Reshaping a minibinder against a DUF4304 protein

The starting design is a 74-residue minibinder that lays two helices, and the loop between them, against a DUF4304 domain-containing protein from unclassified Candidatus Saccharibacteria. Every structure and binding effect described here is computed, and none is measured.

Target sequence: MQSYEEVAREVDGIVDSMGEHIDGNIKKIVIALRMAGFPTSSSCEGHTNWGLPYPWVEVYALEQEGVAWKKTNNLERKKMQSFIEDFNKSHKANHHLLLQNIGIFGAFRLQNVTWDQNAEADLDKLLDYQKEMDSFAEFIFQKLEANN

Starting binder: LKNLTLEEKKLLLHRMIKAIYKDFPAGSESAYKGSQMIDKLHSLFENGSSMEDLVKEARQFYKDNGLPDIDLSN

Here is the predicted structure of the unmutated complex.
């Protein structure tokens, strides 16, 4: 298992074609997920004036040639769902996390709500959703530490 | 791109998605644009669009973002 410092360094090295890095308000959960072994492929902290008004992380196992992508992604989804279920048992009133299916290869997006349940952009809700993602990240860190 | 099997079409779709994730993994606007393009490619695929049309959309996306043509070799 990689250390926090190793994974944080790797995450800090993720850059798009425009030279921009992982958003500050999604970084903690990206690190936590990568430490847990999830192949995060894209992420955003959410915005009220463009894009999605909630934070999200997409997970897609970009594997070597000849590997069944759907089977691998489905295993990652089951693992993530287990983390979410455990998190929801230990936390009350703030359970917004769900997995949205992406396409045909079993990839998924971790996010707070479906678009149709909370399509209206609202800064207070966005901040609450970001706090929930941070709480989930802390839960994952604690779970990983306990298993060492 | 004519006479591809379903499995060959899925491989090509996967390669387009992989390239987009490689080039658009971060940066709030960039990540959103990449995610939107990936959703569009999946929708076109599921609706029966030709792979020529999907490749055309991916190439236009890269052109619109000022990038070299999408690399579909891997």
């Amino acid at each position: 298992m990689q250390s926090y410092e190793e994974v944080a360094r790797e995450v800090d090295g993720i850059v798009d074609s425009m030279g921009e890095h992982i958003d500050g308000n999604i970084k903690k959960i990206v690190i936590a997920l990568r430490m847990a072994g999830f192949p995060t492929s894209s992420s955003c902290e959410g915005h009220t004036n463009w894009g999605l008004p909630y934070p999200w992380v997409e997970v897609y196992a970009l594997e070597q040639e000849g590997v069944a992508w759907k089977k691998t992604n489905n295993l990652e989804r089951k693992k993530m769902q287990s983390f979410i279920e455990d998190f929801n048992k230990s936390h009350k009133a703030n359970h917004h996390l769900l997995l949205q299916n992406i396409g045909i290869f079993g990839a998924f997006r971790l996010q707070n709500v479906t678009w149709d349940q909370n399509a209206e952009a609202d800064l207070d809700k966005l901040l609450d959703y970001q706090k929930e993602m941070d709480s989930f990240a802390e839960f994952i860190f604690q779970k990983l530490e306990a298993n060492n | 791109l004519k006479n591809l099997t379903l499995e060959e079409k899925k491989l090509l779709l996967h390669r387009m998605i992989k390239a987009i994730y490689k080039d658009f993994p971060a940066g709030s606007e960039s990540a959103y644009k990449g995610s939107q393009m990936i959703d569009k490619l999946h929708s076109l695929f599921e609706n029966g669009s030709s792979m020529e049309d999907l490749v055309k959309e991916a190439r236009q996306f890269y052109k619109d973002n000022g990038l070299p043509d999408i690399d579909l070799s891997n």

The first helix runs past the target's Trp69, Phe105 and Tyr60. The loop rests near the target's Asp16 and His21, and the second helix crosses its Trp50, Trp56 and Arg109. Each round modifies the baseline, the best design so far. Replaced residues always belong to the binder, and the partners they touch belong to the target.

The opening round makes three replacements: Lys18 to Arg, Tyr21 to Phe and Glu29 to Leu. Lys18 lies against Leu62, Tyr21 hydrogen-bonds to Glu58, and Glu29 rests on Trp50. Predicted binding suffers badly. All three keep their packing, but phenylalanine has no hydroxyl to offer Glu58, which may account for part of the loss.

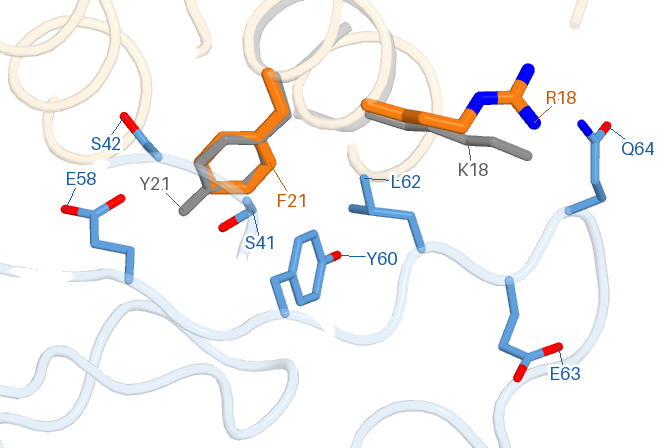
Tyr21 to Phe and Lys18 to Arg near the target's Glu58, Tyr60 and Leu62, with old side chains gray, new ones orange and target residues blue. Dashes in these pictures mark polar contacts in a single prediction; the text goes by what most predictions agree on, which may be fewer bonds.

Next is Phe24 to Arg, at the end of the first helix, where the ring only grazes Asp16, Ser17 and Ser42. The model reports severely impaired binding. The binder adopts a different pose, with the arginine against Gly51. The ring may support the original arrangement more than its light contacts suggest.

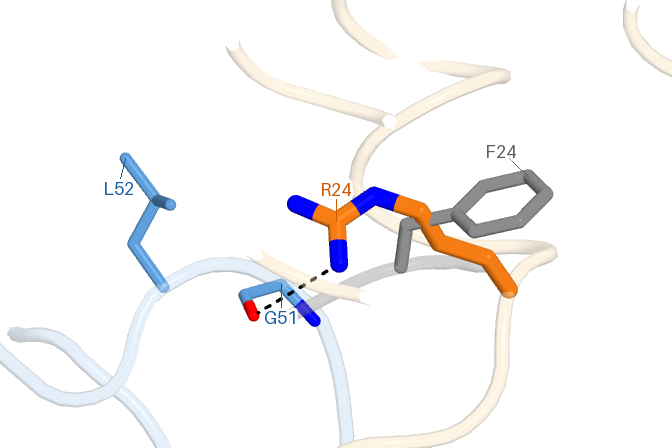
Phe24 to Arg by the target's Gly51 and Leu52, with the old binder laid onto the new pose.

Ser30, early in the second helix, hydrogen-bonds to Asp16. Changing Ser30 to Lys sharply reduces predicted affinity. The lysine reaches Met18 and forms a salt bridge with Glu20, but gives up Asp16. A short, well-placed hydroxyl seems worth more here than a flexible charge pair.

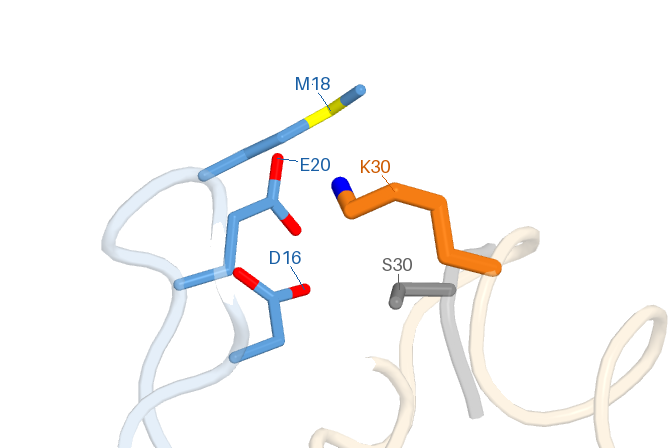
Ser30 to Lys among the target's Asp16, Met18 and Glu20.

Lys18 to Arg returns, paired with His42 to Tyr. These positions touch Leu62 and Gly103, respectively. The modelled interaction suffers heavily. No reliable pose emerges, so there are no contacts to explain why.

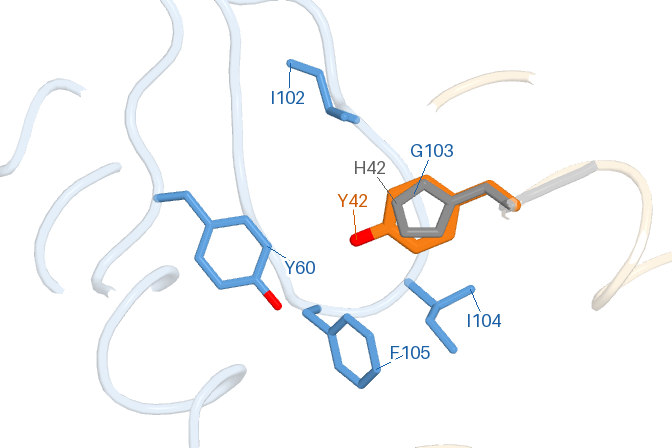
His42 to Tyr near the target's Gly103 and Ile104, with the variant laid onto the earlier pose.

The following round changes Tyr32 to Ile and Ser35 to Glu. Tyr32 covers Trp50, Gly51 and Leu52, while Ser35 hydrogen-bonds to Glu58 and Arg109. Predicted affinity goes far down, and the binder's placement is uncertain. Losing a broad ring could hurt, as could putting an acid beside the target's Glu58.

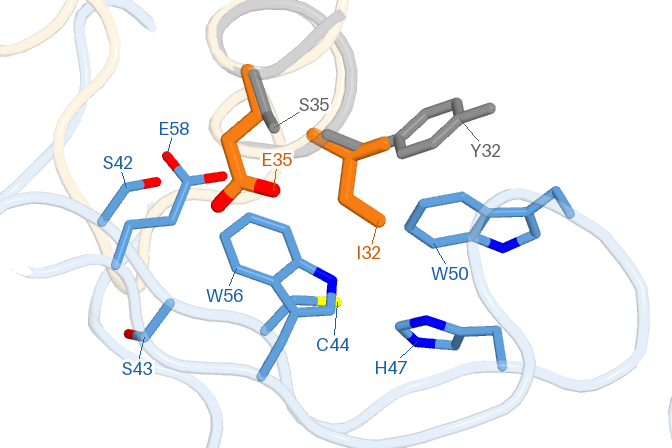
Tyr32 to Ile and Ser35 to Glu near the target's Trp50, Trp56 and Glu58, with the variant laid onto the earlier pose.

Now come Leu11 to Glu and Pro25 to Gly. Leu11 touches Trp69, and the loop's Pro25 sits on Ile14, Val15 and Asp16. Predicted binding improves, and this becomes the baseline. Glu11 stays on Trp69, while Gly25 makes little contact. The binder's Ala26 gains a backbone hydrogen bond to Asp16, and its Gly27 loses one to His21. Removing the rigid proline may let the loop resettle, though either replacement could be responsible.

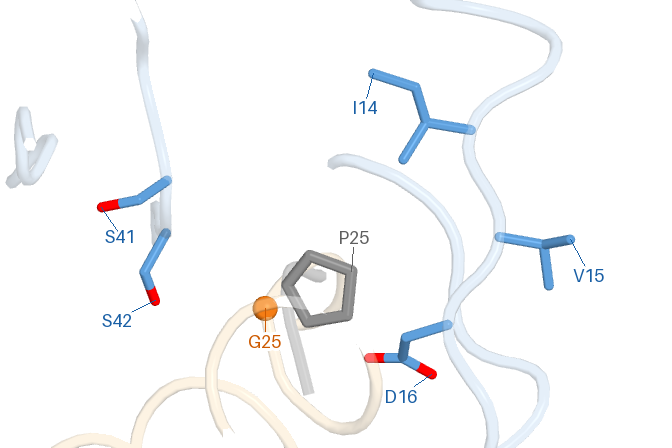
Pro25 to Gly beside the target's Ile14, Val15 and Asp16.

Another round combines Lys10 to Ile, Asp23 to Tyr and Ser28 to Val. Lys10 touches Phe105, the binder's Asp23 hydrogen-bonds to Ser17, and Ser28 bonds to the target's Glu20 and Asp23. The model points to impaired binding. Ile10 adds contact with Trp69, but Tyr23 loses the bonds to Ser17 and Val28 those to the target's Asp23. The extra packing apparently cannot repay them.

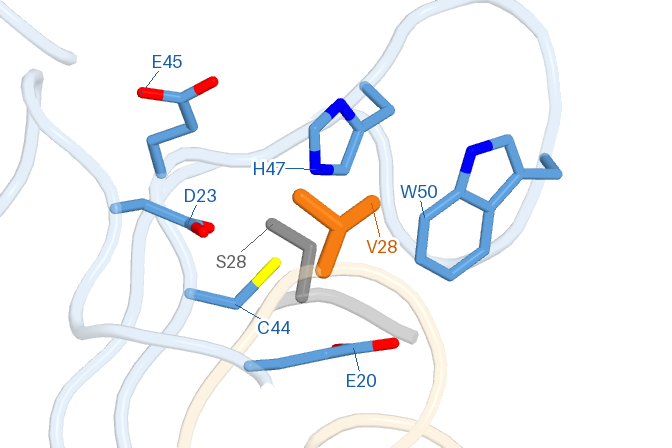
Ser28 to Val near the target's Asp23, His47 and Trp50.

Lys10 to Leu, Glu11 to Lys and Tyr21 to Phe alter contacts with Phe105, Trp69 and Glu58, respectively. Together they reduce predicted affinity. Leu10 holds Phe105, but Lys11 finds no stable partner, and Phe21 loses both Leu62 and the Glu58 bond. That missing bond is again a suspect.

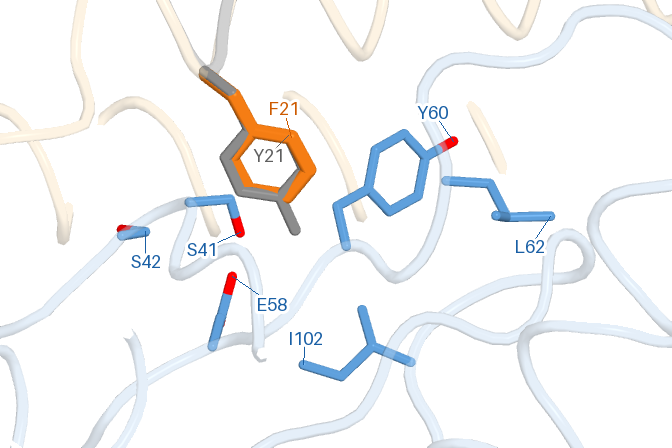
Tyr21 to Phe near the target's Glu58, Tyr60 and Leu62.

Next are Ser28 to Tyr, Ser30 to Tyr and Glu46 to Phe. The serines bond to the target's Asp16, Glu20 and Asp23 between them, and Glu46 touches Ile104. The computed interaction suffers greatly, with no dependable pose. Large rings plausibly crowd the space the serines occupied.

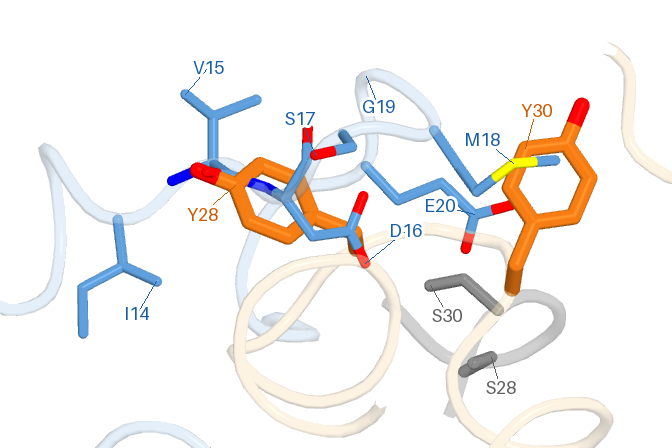
Ser28 to Tyr and Ser30 to Tyr near the target's Asp16, Met18 and Glu20, with the variant laid onto the earlier pose.

Glu11 to Thr, Gly27 to Ala and Glu29 to Ile follow. Glu11 touches Trp69, while the backbones of Gly27 and Glu29 bond to Asp16 and Glu20, respectively. Predicted affinity goes down. Thr11 keeps Trp69, Ala27 meets His21 and Ile22, and Ile29 meets Trp50. However, both backbone bonds vanish, along with several from the neighboring serines, suggesting a disturbed loop.

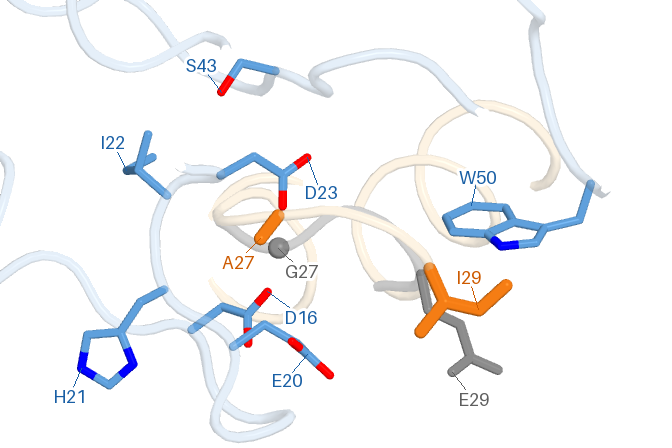
Gly27 to Ala and Glu29 to Ile near the target's Asp16, His21 and Trp50.

Gly27 to His tests that Asp16-bonded loop position alone. Modelled binding suffers. Histidine keeps the bond and adds one to the target's Asp23, but the binder's Ser28 and Glu29 lose their backbone bonds to Glu20. As with alanine, a side chain here seems to unsettle its neighbors.

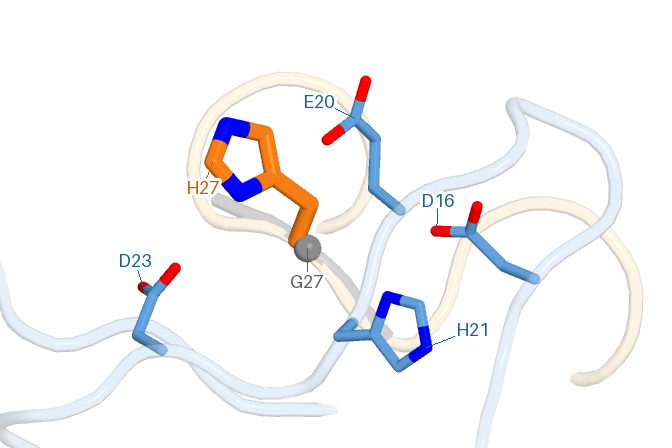
Gly27 to His among the target's Asp16, Glu20 and Asp23.

Then come Ser30 to Thr and Phe45 to Gln. Ser30 bonds to Asp16 and Glu20, and Phe45 leans on Ile104. The prediction is weaker binding. Thr30 retains the Asp16 bond but only brushes against Glu20, and Gln45 scarcely reaches Ile104. Either loss could matter.

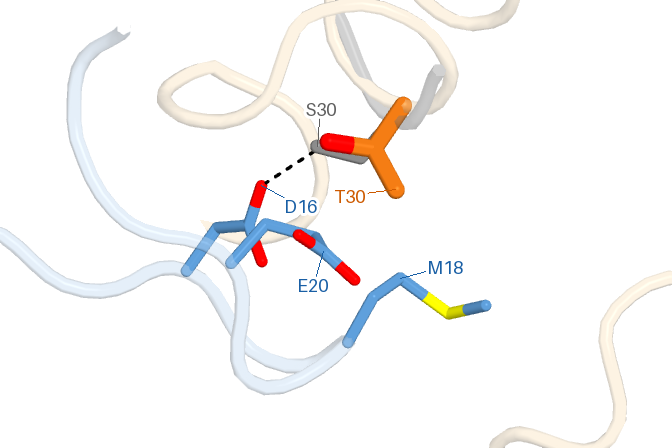
Ser30 to Thr beside the target's Asp16, Met18 and Glu20.

Glu29 to His and Ala31 to His replace an acid close to Glu20 and a methyl group against Trp56. The pair greatly reduces predicted affinity. His29 touches Trp50 and His31 bonds to Ser42, but the binder's Ser35 loses its bonds to Glu58 and Arg109. Bulk at position 31 may push the helix out of place.

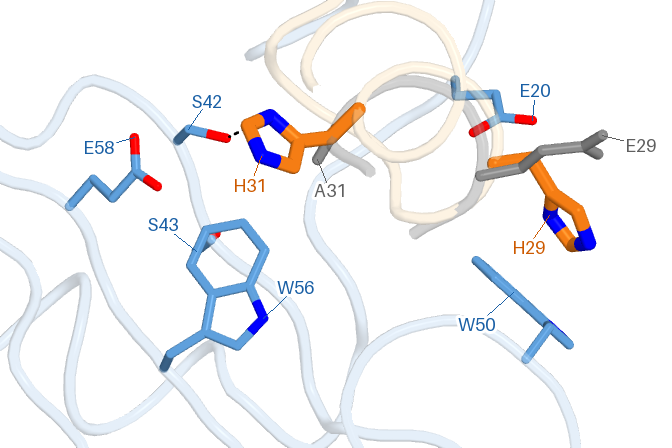
Glu29 to His and Ala31 to His near the target's Ser42, Trp50 and Trp56.

The next round brings Ala26 to Val, Ala31 to Phe and His42 to Gly. Ala26 touches Asp16 and His21, Ala31 touches Trp56, and His42 contacts Gly103 and Ile104. The predicted interaction suffers severely. Val26 and Phe31 broaden their packing, while Gly42 loses contact, as do the binder's Lys10 and Glu11. Crowding may contribute, and glycine also tends to destabilize helices.

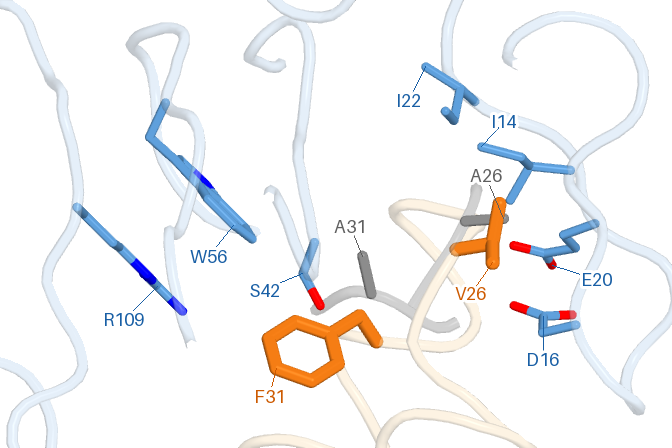
Ala26 to Val and Ala31 to Phe near the target's Asp16, Ser42 and Trp56.

Glu11 to Asp, Tyr21 to Lys and Phe24 to Trp change residues that contact Trp69, Glu58 and Met18, respectively. Predicted affinity falls. All three partners are retained, and Lys21 forms a salt bridge with Glu58 and bonds to Ser41 and Ser42. The contacts offer no clear explanation.

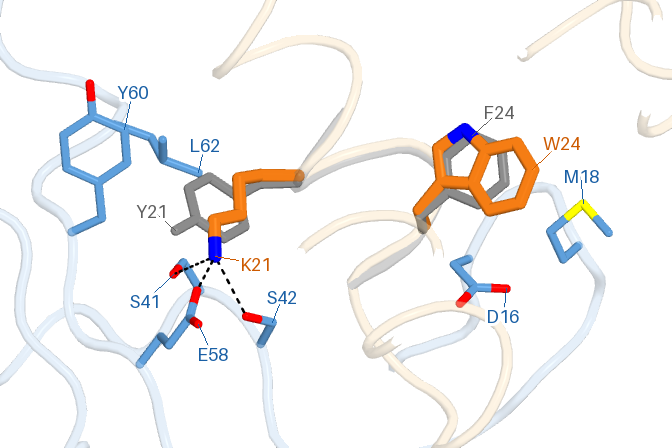
Tyr21 to Lys and Phe24 to Trp near the target's Met18, Glu58 and Tyr60.

Gly25 only skims Asp16 and the strand around Ser42. With Gly25 to Ser, predicted binding is essentially unaffected, and the baseline keeps glycine. Ser25 makes a backbone bond to Asp16, while the binder's Gly27 switches from Asp16 to His21, apparently an even trade.

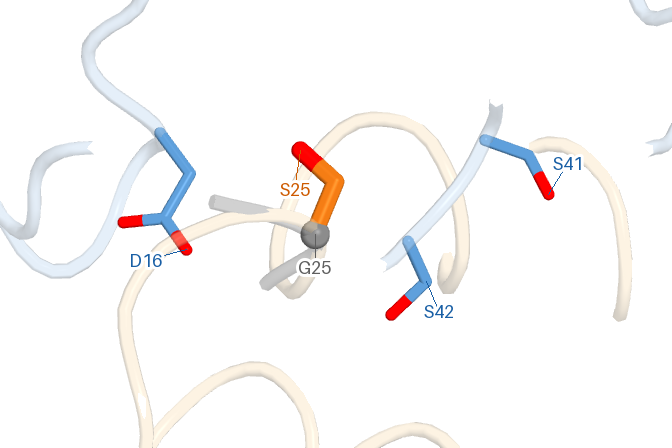
Gly25 to Ser near the target's Asp16, Ser41 and Ser42.

His42 to Asn replaces a second-helix residue that touches Gly103 and bonds to the backbone of Ile104. The model indicates improved binding, and the replacement joins the baseline. Asn42 keeps only Gly103. The binder's Asp23 gains a backbone bond to Met18, while several bonds to Glu20 disappear. These contacts do not explain the gain, though a compact polar side chain may simply fit better.

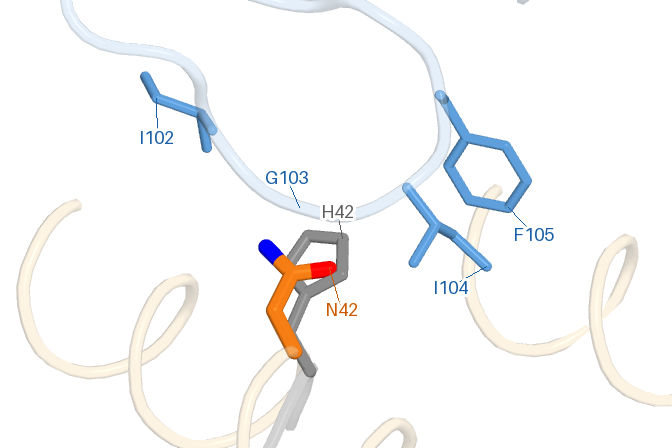
His42 to Asn beside the target's Gly103 and Ile104.

Lys10 to Ala, Leu12 to Ile and Ala31 to Ser come together. Lys10 touches Ile104 and Phe105, Leu12 has no steady partner, and Ala31 rests on Trp56. The combination enhances predicted affinity and is kept. Ala10 retains Phe105, Ile12 stays off the interface, and Ser31 keeps Trp56 while bonding to the backbone of Ser43. The binder's Glu7 gains a salt bridge with Lys70, and its Glu11 a bond to Trp69. These polar additions probably help, but no single replacement can claim the credit.

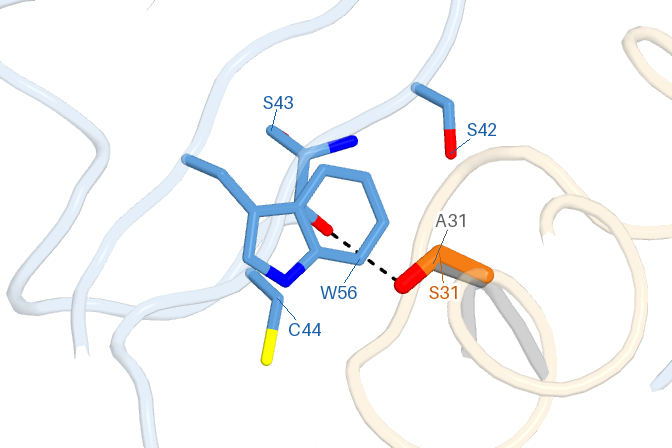
Ala31 to Ser beside the target's Ser43 and Trp56.

This is the best design overall, with a confidently modelled interface and far better predicted binding than the start. It carries Lys10 to Ala, Leu11 to Glu, Leu12 to Ile, Pro25 to Gly, Ala31 to Ser and His42 to Asn.

Final binder: LKNLTLEEKAEILHRMIKAIYKDFGAGSESSYKGSQMIDKLNSLFENGSSMEDLVKEARQFYKDNGLPDIDLSN

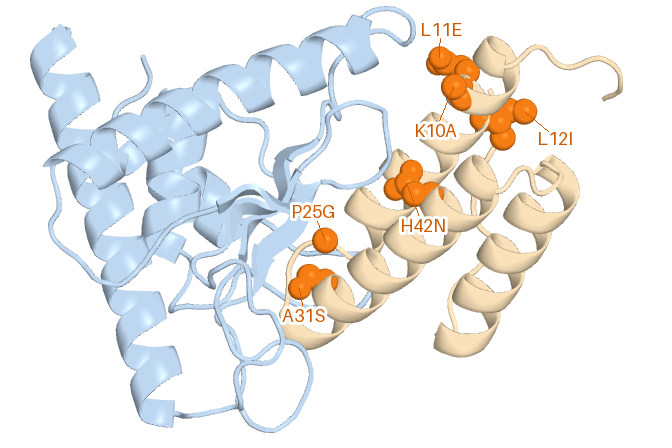
The final complex, with the target pale blue, the binder pale orange and the changed side chains as orange spheres.

The predictions favor a binder with aromatic anchors and small residues between them. In the first helix, they favor Tyr21 reaching the target's Glu58, Phe24 against its Met18, and acids at 7 and 11 facing its Lys70 and Trp69. The loop does best with glycine or serine at 25 and glycine at 27. In the second helix, they favor serines at 28, 30, 31 and 35 for short hydrogen bonds, Tyr32 over the target's Trp50, and asparagine at 42. Many of these preferences rest on combined replacements, so they remain tentative. The changes to avoid, on this modelling, are bulk from positions 27 to 31, arginine at 24, and trading established hydrogen bonds for hydrophobic contact.